# Mutating a nanobody against a YdhG-like protein

The starting design was a 123-residue nanobody that sat across the N-terminus and nearby loops of its target, a YdhG-like domain-containing protein. Every structure and outcome here came from a model's prediction, not from an experiment.

Target: MATTFADVDEYIAALPEDVRPLLEGIRRSVRTVVPDVGETISYAMPTFLLDGQPLLHVAAWKKHIGVYPLPAMDDDLARDVEPFRGAKDTMRLPLDAVPYELFERVLAAMLQQRRAGVG

Starting nanobody: QLQLVESGGGLVQAGGSLRLSCTASGFADVMGWFRQGPGKEREFVASIIVYYGFTYYADSVKGRFTISRDNAKNTLYLQMNSLKSEDTAVYYCAATRSEDGIPLLLPDNYDYWGKGTRVTVSS

This is the structural model for those sequences.
């Protein structure tokens, strides 16, 4: 069955019962680090907006939640992210052990990159 | 190596309907349809994230086209209704086995392509 979503709430509701709280946890992390964040669906995935422009996308897969795109990271953060790094600037958050604190450090780097680039 | 074989193209009058099929030789994480009209670049039509069944459509086809998949037959479908002359194109099935990147809209995010099936919509 094919499904299209109007918003992030509908996307989450379509996930398996045990995956829904993991995606809600990611959503909560985003709101904690980026309090004024907007939400929409783009590319069939939750998209978080800073000042009306995409900051990141997340998507649920069979064994992980994908985060797109990774920001520029300092050496310490990049080292810590490496075990979770996929191709094409992707971070993979395993469903059996979502690393929320590390994800929040990545979010902070995204925010820092956006603010520095807007000059 | 994943092989994709499209079928179902043909000549159809405007307002008519056509169903395209794409049989895949193995599993893919994302499958989609692209099309290329005469003298134009290949453009996104629709995609599906196979595991969850989540779909996305280009604005130009939303409400008229439906993407779907038969998991048992490993076959992707595109049901095209209310066809217009602007829908005339070669339609390509595409797939990727990668969950990385933003795989759904750009041709460069798809690793495997069919040879295409021609759809001609006459007025």
């Amino acid at each position: 069955m094919a499904t299209t979503f109007a918003d992030v709430d509908e996307y989450i509701a379509a996930l398996p019962e045990d995956v829904r709280p993991l995606l809600e946890g990611i959503r909560r992390s985003v709101r904690t680090v980026v309090p004024d964040v907007g939400e929409t669906i783009s590319y069939a995935m939750p998209t978080f907006l800073l000042d009306g422009q995409p900051l990141l996308h997340v998507a649920a897969w069979k064994k992980h939640i994908g985060v797109y795109p990774l920001p520029a990271m300092d050496d310490d953060l990049a080292r810590d992210v490496e075990p979770f790094r996929g191709a094409k600037d992707t971070m993979r958050l395993p469903l059996d052990a979502v690393p929320y604190e590390l994800f929040e450090r990545v979010l902070a780097a995204m925010l820092q990159q956006r603010r520095a680039g807007v000059g | 190596q994943l092989q994709l074989v499209e079928s179902g193209g043909g000549l159809v009058q405007a307002g008519g309907s056509l169903r395209l099929s794409c049989t895949a030789s193995g599993f893919a994480d994302v499958m989609g349809w692209f099309r290329q009209g005469p003298g134009k670049e290949r453009e996104f039509v629709a995609s599906i994230i196979v595991y969850y069944g989540f779909t996305y459509y280009a604005d130009s086809v939303k409400g008229r086209f439906t993407i779907s998949r038969d998991n048992a037959k490993n076959t992707l479908y595109l049901q095209m209704n209310s066809l217009k002359s602007e829908d005339t194109a070669v339609y390509y099935c595409a797939a990727t086995r990668s969950e990385d990147g933003i795989p759904l809209l750009l041709p460069d995010n798809y690793d495997y392509w069919g040879k295409g099936t021609r759809v001609t919509v006459s007025s």

Numbering runs sequentially along each chain, without an antibody scheme. The nanobody's Tyr52 and Phe54 lay around target Leu15, while its Gly53 and Thr55 hydrogen-bonded to the N-terminal segment. Its loop from Glu99 to Leu105 spanned target Trp61, Arg92 and Tyr43. Every mutation below was in the nanobody, and each mutant was built on and compared with the incumbent, the best design so far.

Mutant 1. Glu99Trp replaced a glutamate that rested against target Trp61 and His64 and hydrogen-bonded through its backbone to Tyr68. Predicted affinity stood below that of the incumbent. Tryptophan kept the same partners, so the contacts did not explain the loss.

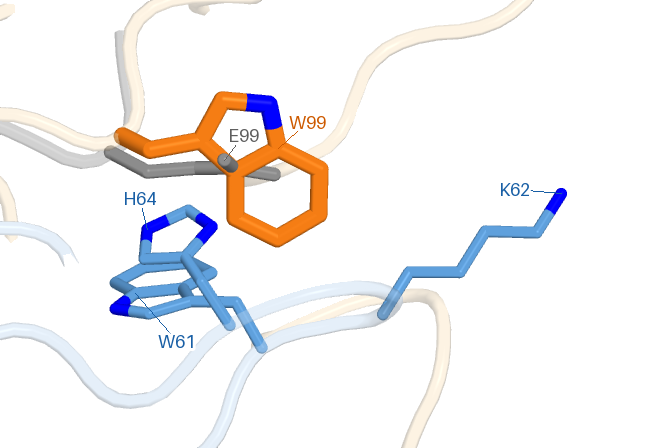
Glu99Trp by target Trp61, Lys62 and His64, with the old side chain gray, the new one orange and target residues blue. These views use one predicted model apiece and draw its polar contacts as dashes; the text follows the consensus of the predictions, so the two can differ.

Mutant 2. Tyr52Thr came with Phe54Trp. The tyrosine had touched target Leu15, Pro16, Ala60 and Trp61, and the phenylalanine Phe5, Tyr11, Ala14 and Leu15. Swapped into the incumbent, the pair greatly impaired modelled binding. Trp54 kept its partners and added target Thr3, but Thr52 made no steady contact. Threonine was probably too short, though neither mutation was tested alone.

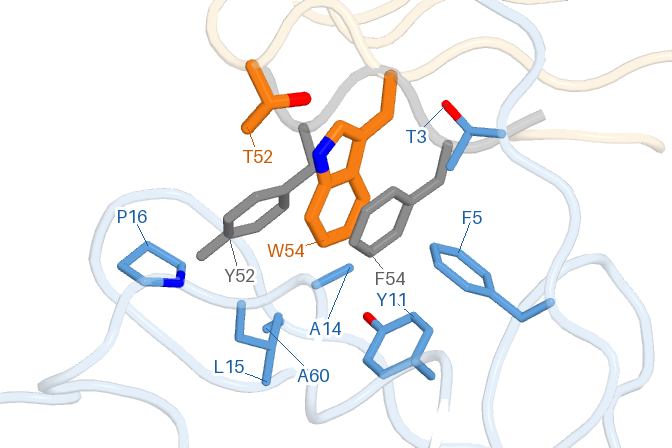
Tyr52Thr and Phe54Trp by target Phe5, Tyr11, Leu15 and Pro16.

Mutant 3. Phe54Leu removed the same phenylalanine ring, while Leu104Val shortened a residue touching target Tyr43 and Ala44. With both installed, the nanobody was predicted to be an inferior binder. Leu54 lost target Ala14 and Leu15, and Val104 lost Ala44, suggesting thinner hydrophobic packing at both sites.

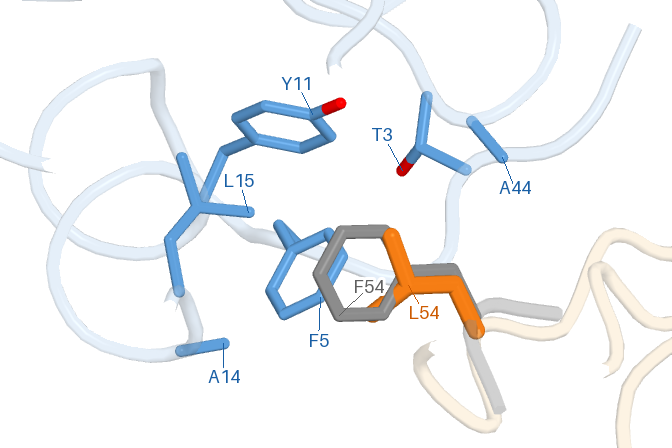
Phe54Leu by target Phe5, Tyr11, Ala14 and Leu15.

Mutant 4. Leu105Val trimmed a side chain leaning on target Tyr43. Computed affinity rose above the incumbent's, and the mutation was carried forward. Valine still met Tyr43, and the nanobody's Pro103 now joined it. The smaller residue may have let the loop settle against the ring.

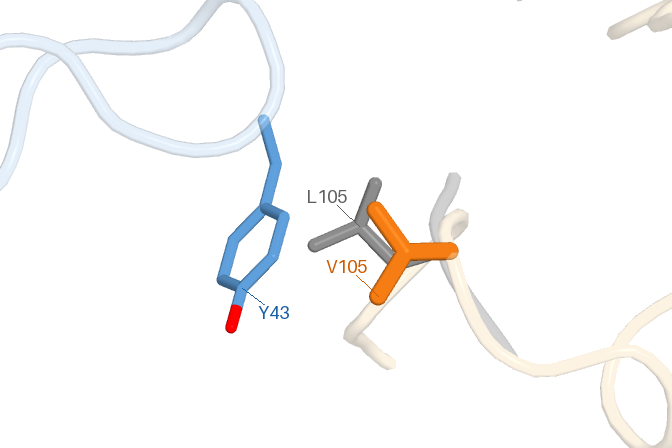
Leu105Val beside target Tyr43.

Mutant 5. Phe54Leu, this time alone, replaced the ring lying against target Phe5, Tyr11, Ala14 and Leu15. The swap sharply weakened predicted binding. Leucine again missed Ala14 and Leu15, and the nanobody's Thr55 lost hydrogen bonds to target Thr3 and Thr4. The ring seemed both to cover this patch and to steady the adjacent backbone.

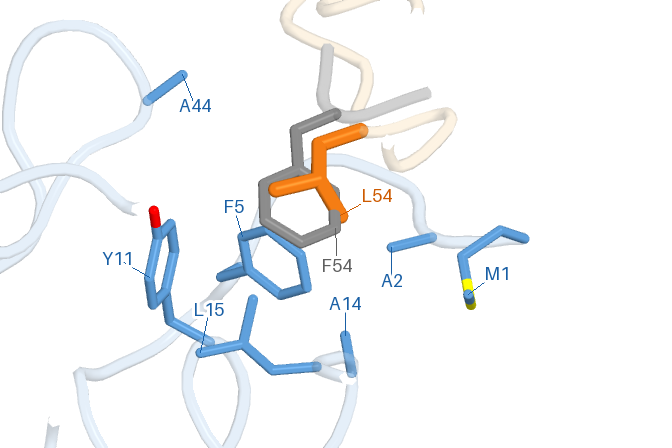
Phe54Leu with target Ala2, Phe5, Tyr11 and Leu15.

Mutant 6. Tyr51His altered a contact with target Lys62, and Tyr52Phe took the hydroxyl from a residue hydrogen-bonded to the backbone of target Trp61. The resulting nanobody was modelled as a poorer binder. Both new rings kept their packing partners, but that bond vanished, as did the contact between nanobody Pro103 and target Tyr43. The missing hydroxyl was a plausible, unisolated cause.

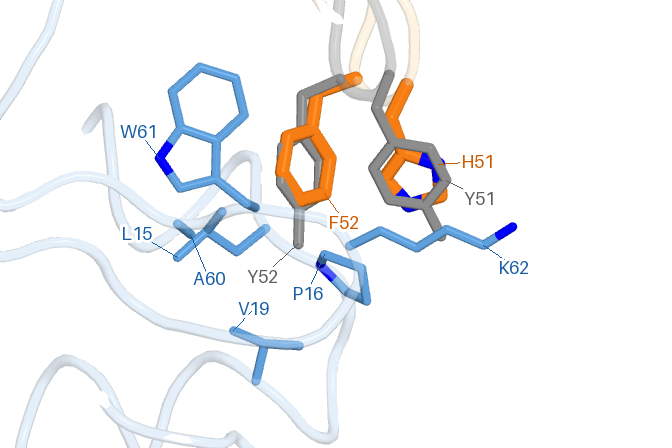
Tyr51His and Tyr52Phe by target Leu15, Pro16, Trp61 and Lys62.

Mutant 7. Ile49Glu changed a residue resting on target Trp61, and Phe54Ile changed the ring spanning target Phe5 and the nearby helix. Predicted affinity fell far below the incumbent's. Glu49 still met Trp61, but Ile54 reached only Phe5, and nanobody Thr55 again lost hydrogen bonds. Poor filling and a partly buried charge could both have contributed.

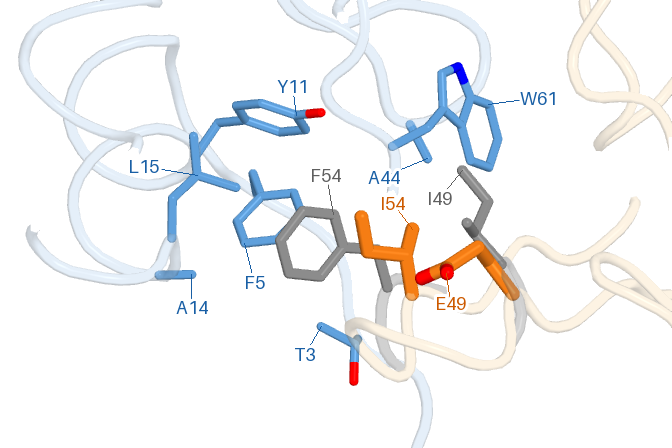
Ile49Glu and Phe54Ile by target Phe5, Tyr11 and Trp61.

Mutant 8. Tyr51Ala removed a ring beside target Lys62, and Tyr56Arg replaced one against target Tyr43 and Ala44. Together they severely impaired computed binding. Those contacts survived and others formed elsewhere, although nanobody Thr55 lost its bond to target Thr4. Reduced aromatic surface or the positive charge may have mattered, but the contacts hardly explained so large a drop.

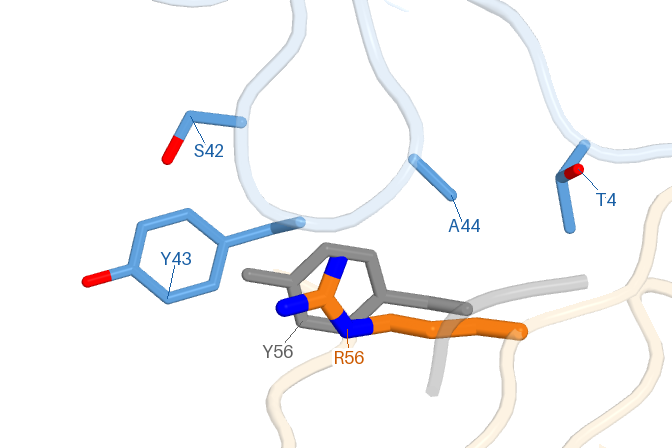
Tyr56Arg by target Thr4, Ser42, Tyr43 and Ala44.

Mutant 9. Gly101Asn added a side chain where the backbone had hydrogen-bonded to target Thr90. With it installed, the nanobody was a superior binder in the prediction and became the incumbent. Asparagine gave up that bond and lay against target Lys88, a contact that apparently repaid the loss.

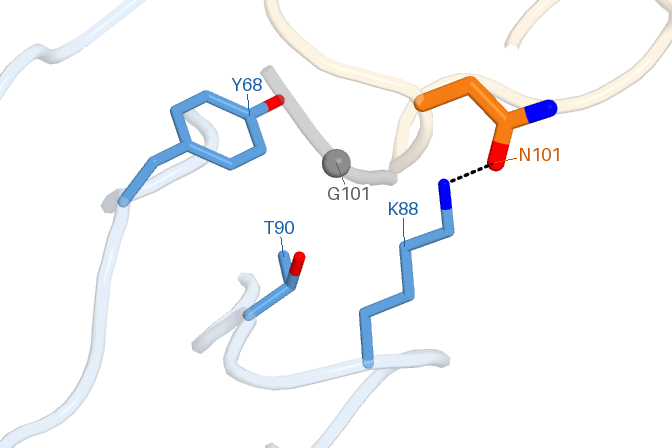
Gly101Asn by target Tyr68, Lys88 and Thr90.

Mutant 10. Asp100Trp replaced an aspartate that touched target Gly86, Ala87 and Thr90, hydrogen-bonded to the Ala87 backbone and formed a salt bridge with Arg92. Modelled affinity stood far below the incumbent's. Tryptophan kept only the packing with Ala87 and Thr90, the nanobody shifted, and its Thr55 lost its bonds to target Thr3. This site likely needed a small, negatively charged group.

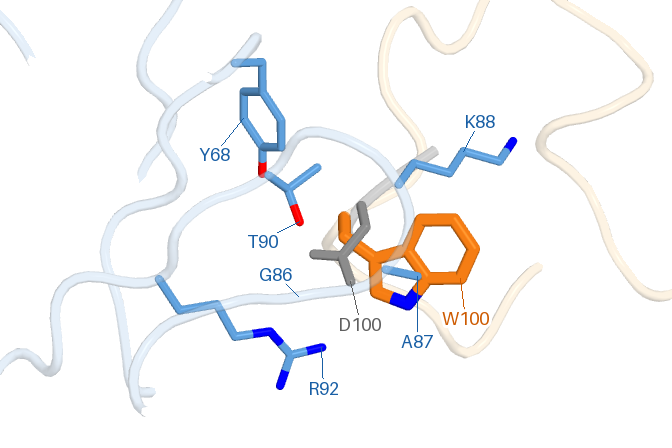
Asp100Trp by target Gly86, Ala87, Thr90 and Arg92.

Mutant 11. Ile49Phe enlarged a neighbor of target Trp61, while Asp100Tyr removed the salt-bridging aspartate. Introduced together, they greatly reduced predicted binding. Phe49 added target Met45, but Tyr100 touched only Ala87. The nanobody's Glu99 took over the bridge to target Arg92, seemingly without making up for the aspartate, though Phe49 may have shared the blame.

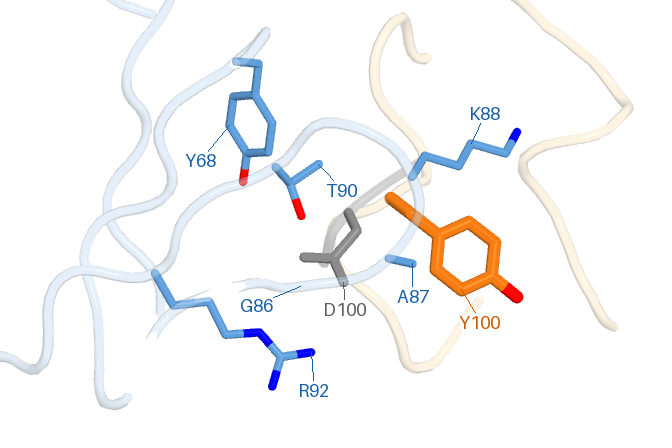
Asp100Tyr by target Ala87, Thr90 and Arg92.

Mutant 12. Phe54Tyr added a hydroxyl to the ring among target Phe5, Tyr11, Ala14 and Leu15. This nanobody was expected to be a weaker binder. Tyrosine gained target Thr3 but lost Leu15, perhaps because accommodating a polar tip moved the ring on this hydrophobic patch.

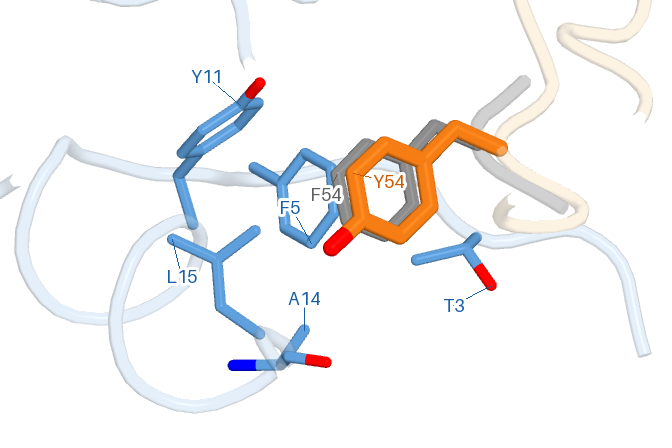
Phe54Tyr by target Thr3, Phe5, Tyr11, Ala14 and Leu15.

Mutant 13. Asp29Ser changed a residue that only grazed target Trp61. Thr55Ala changed one that touched target Ala2 and hydrogen-bonded to Thr3 and Thr4. Predicted affinity exceeded the incumbent's, and both were kept. Ser29 remained marginal, Ala55 retained just the backbone bond to Thr3, and nanobody Tyr57 now met Thr4. The threonine's side-chain bonds appeared dispensable, but neither mutation could be credited alone.

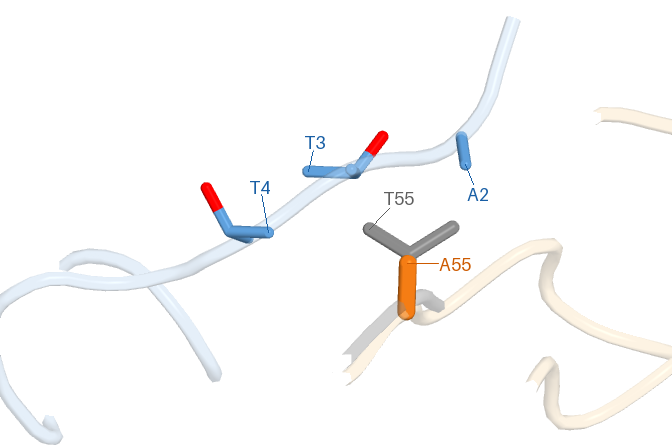
Thr55Ala by target Ala2, Thr3 and Thr4.

Mutant 14. Leu106Arg replaced a leucine with no lasting target contact. The swap left computed binding about the same. Arginine found no steady partner either, which probably explained the tolerance.

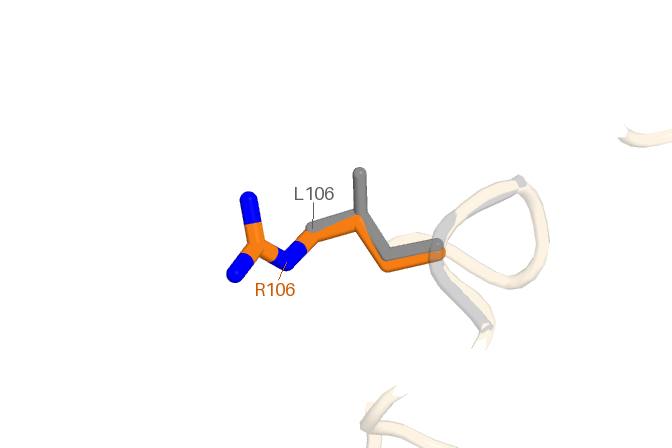
Leu106Arg, with no target residue near enough to draw.

Mutant 15. Leu104Asn and Asp108Gly changed residues that, in this incumbent, had no consistent hold on the target. With both installed, the nanobody was predicted to be a roughly equivalent binder. Asn104 only brushed target Tyr43 and Gly108 stayed unengaged, so little seemed to be at stake.

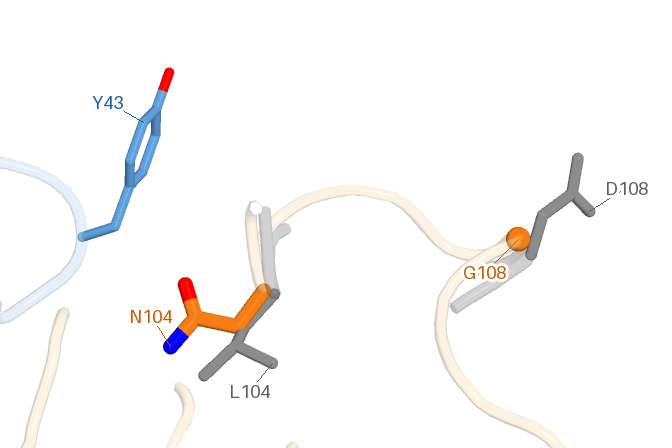
Leu104Asn and Asp108Gly with target Tyr43.

Mutant 16. Gly53Leu put a side chain on a residue whose backbone hydrogen-bonded to that of target Thr3. Modelled affinity stood about level with the incumbent's. The bond persisted and leucine added no packing, suggesting that this position worked through its main chain.

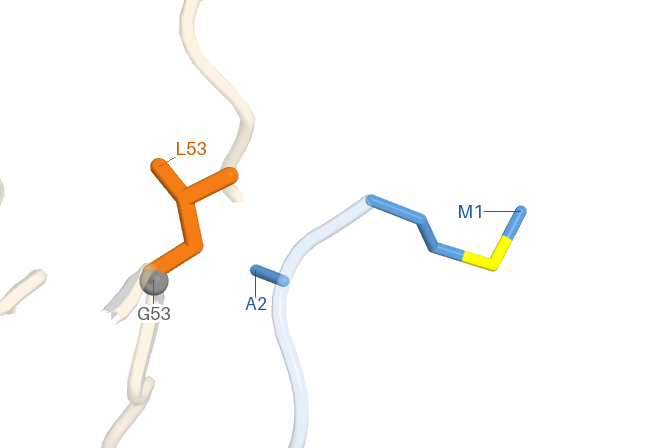
Gly53Leu by target Met1 and Ala2.

Mutant 17. Asn101Ser shortened a residue by then only skimming target Lys88, and Val105Tyr enlarged one against target Tyr43. The pair did not appreciably alter predicted binding. Both contacts remained, while nanobody Asp100 gained a backbone bond to target Thr90 and Ile102 met Tyr43. Extra contacts evidently did not guarantee a gain.

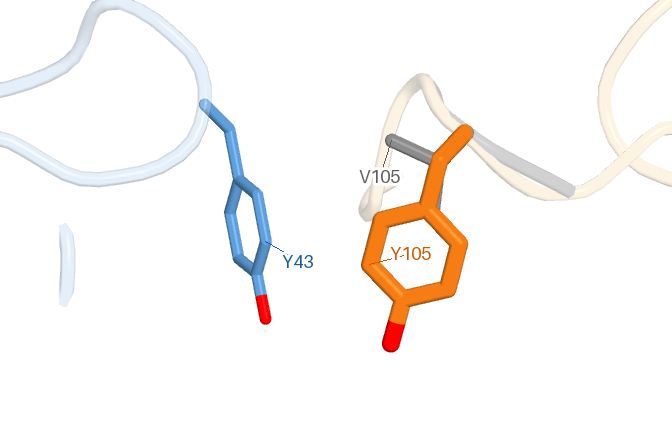
Val105Tyr beside target Tyr43.

Mutant 18. Tyr56Asp and Val105Asp replaced side chains that both lay against target Tyr43. With them installed, the nanobody was computed to be a stronger binder and became the incumbent. Both aspartates kept that contact, Asp56 also reached target Ala44, and nanobody Leu104 returned to Tyr43. Neither formed a salt bridge, so improved fit or longer-range electrostatics may have helped, with each mutation's share unknown.

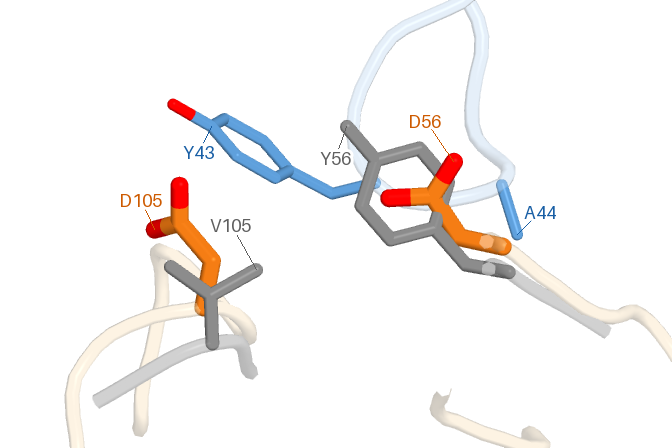
Tyr56Asp and Val105Asp by target Tyr43 and Ala44.

That mutant was the best overall, with predicted binding far better than the start's. It carried Asp29Ser, Thr55Ala, Tyr56Asp, Gly101Asn and, by way of valine, Leu105Asp. In its confidently modelled interface, its Asn101 and Asn109 hydrogen-bonded to target Lys88.

Final nanobody: QLQLVESGGGLVQAGGSLRLSCTASGFASVMGWFRQGPGKEREFVASIIVYYGFADYADSVKGRFTISRDNAKNTLYLQMNSLKSEDTAVYYCAATRSEDNIPLDLPDNYDYWGKGTRVTVSS

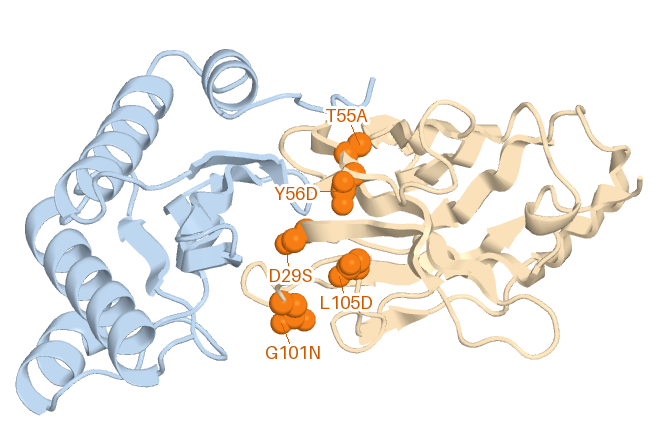
The final complex, with the target pale blue, the nanobody pale orange and side chains that differ from the start as orange spheres.

Against this target, the predictions favored a binder anchored by Phe54 on the patch formed by target Phe5, Tyr11, Ala14 and Leu15, by Tyr52 bonded to the target's Trp61 backbone, and by Asp100 paired with target Arg92. They also favored keeping the binder's Glu99 and, less certainly, Ile49 and Tyr51. Like Tyr52, those two were changed only alongside other mutations.

Binder positions 53 and 55 held target Thr3 through their backbones, and small side chains sufficed there. Asparagine suited position 101, and aspartates at 56 and 105, taken together, suited the surface around target Tyr43. The predictions argued against aliphatic residues or tyrosine at 54, bulky aromatics at 100 and tryptophan at 99.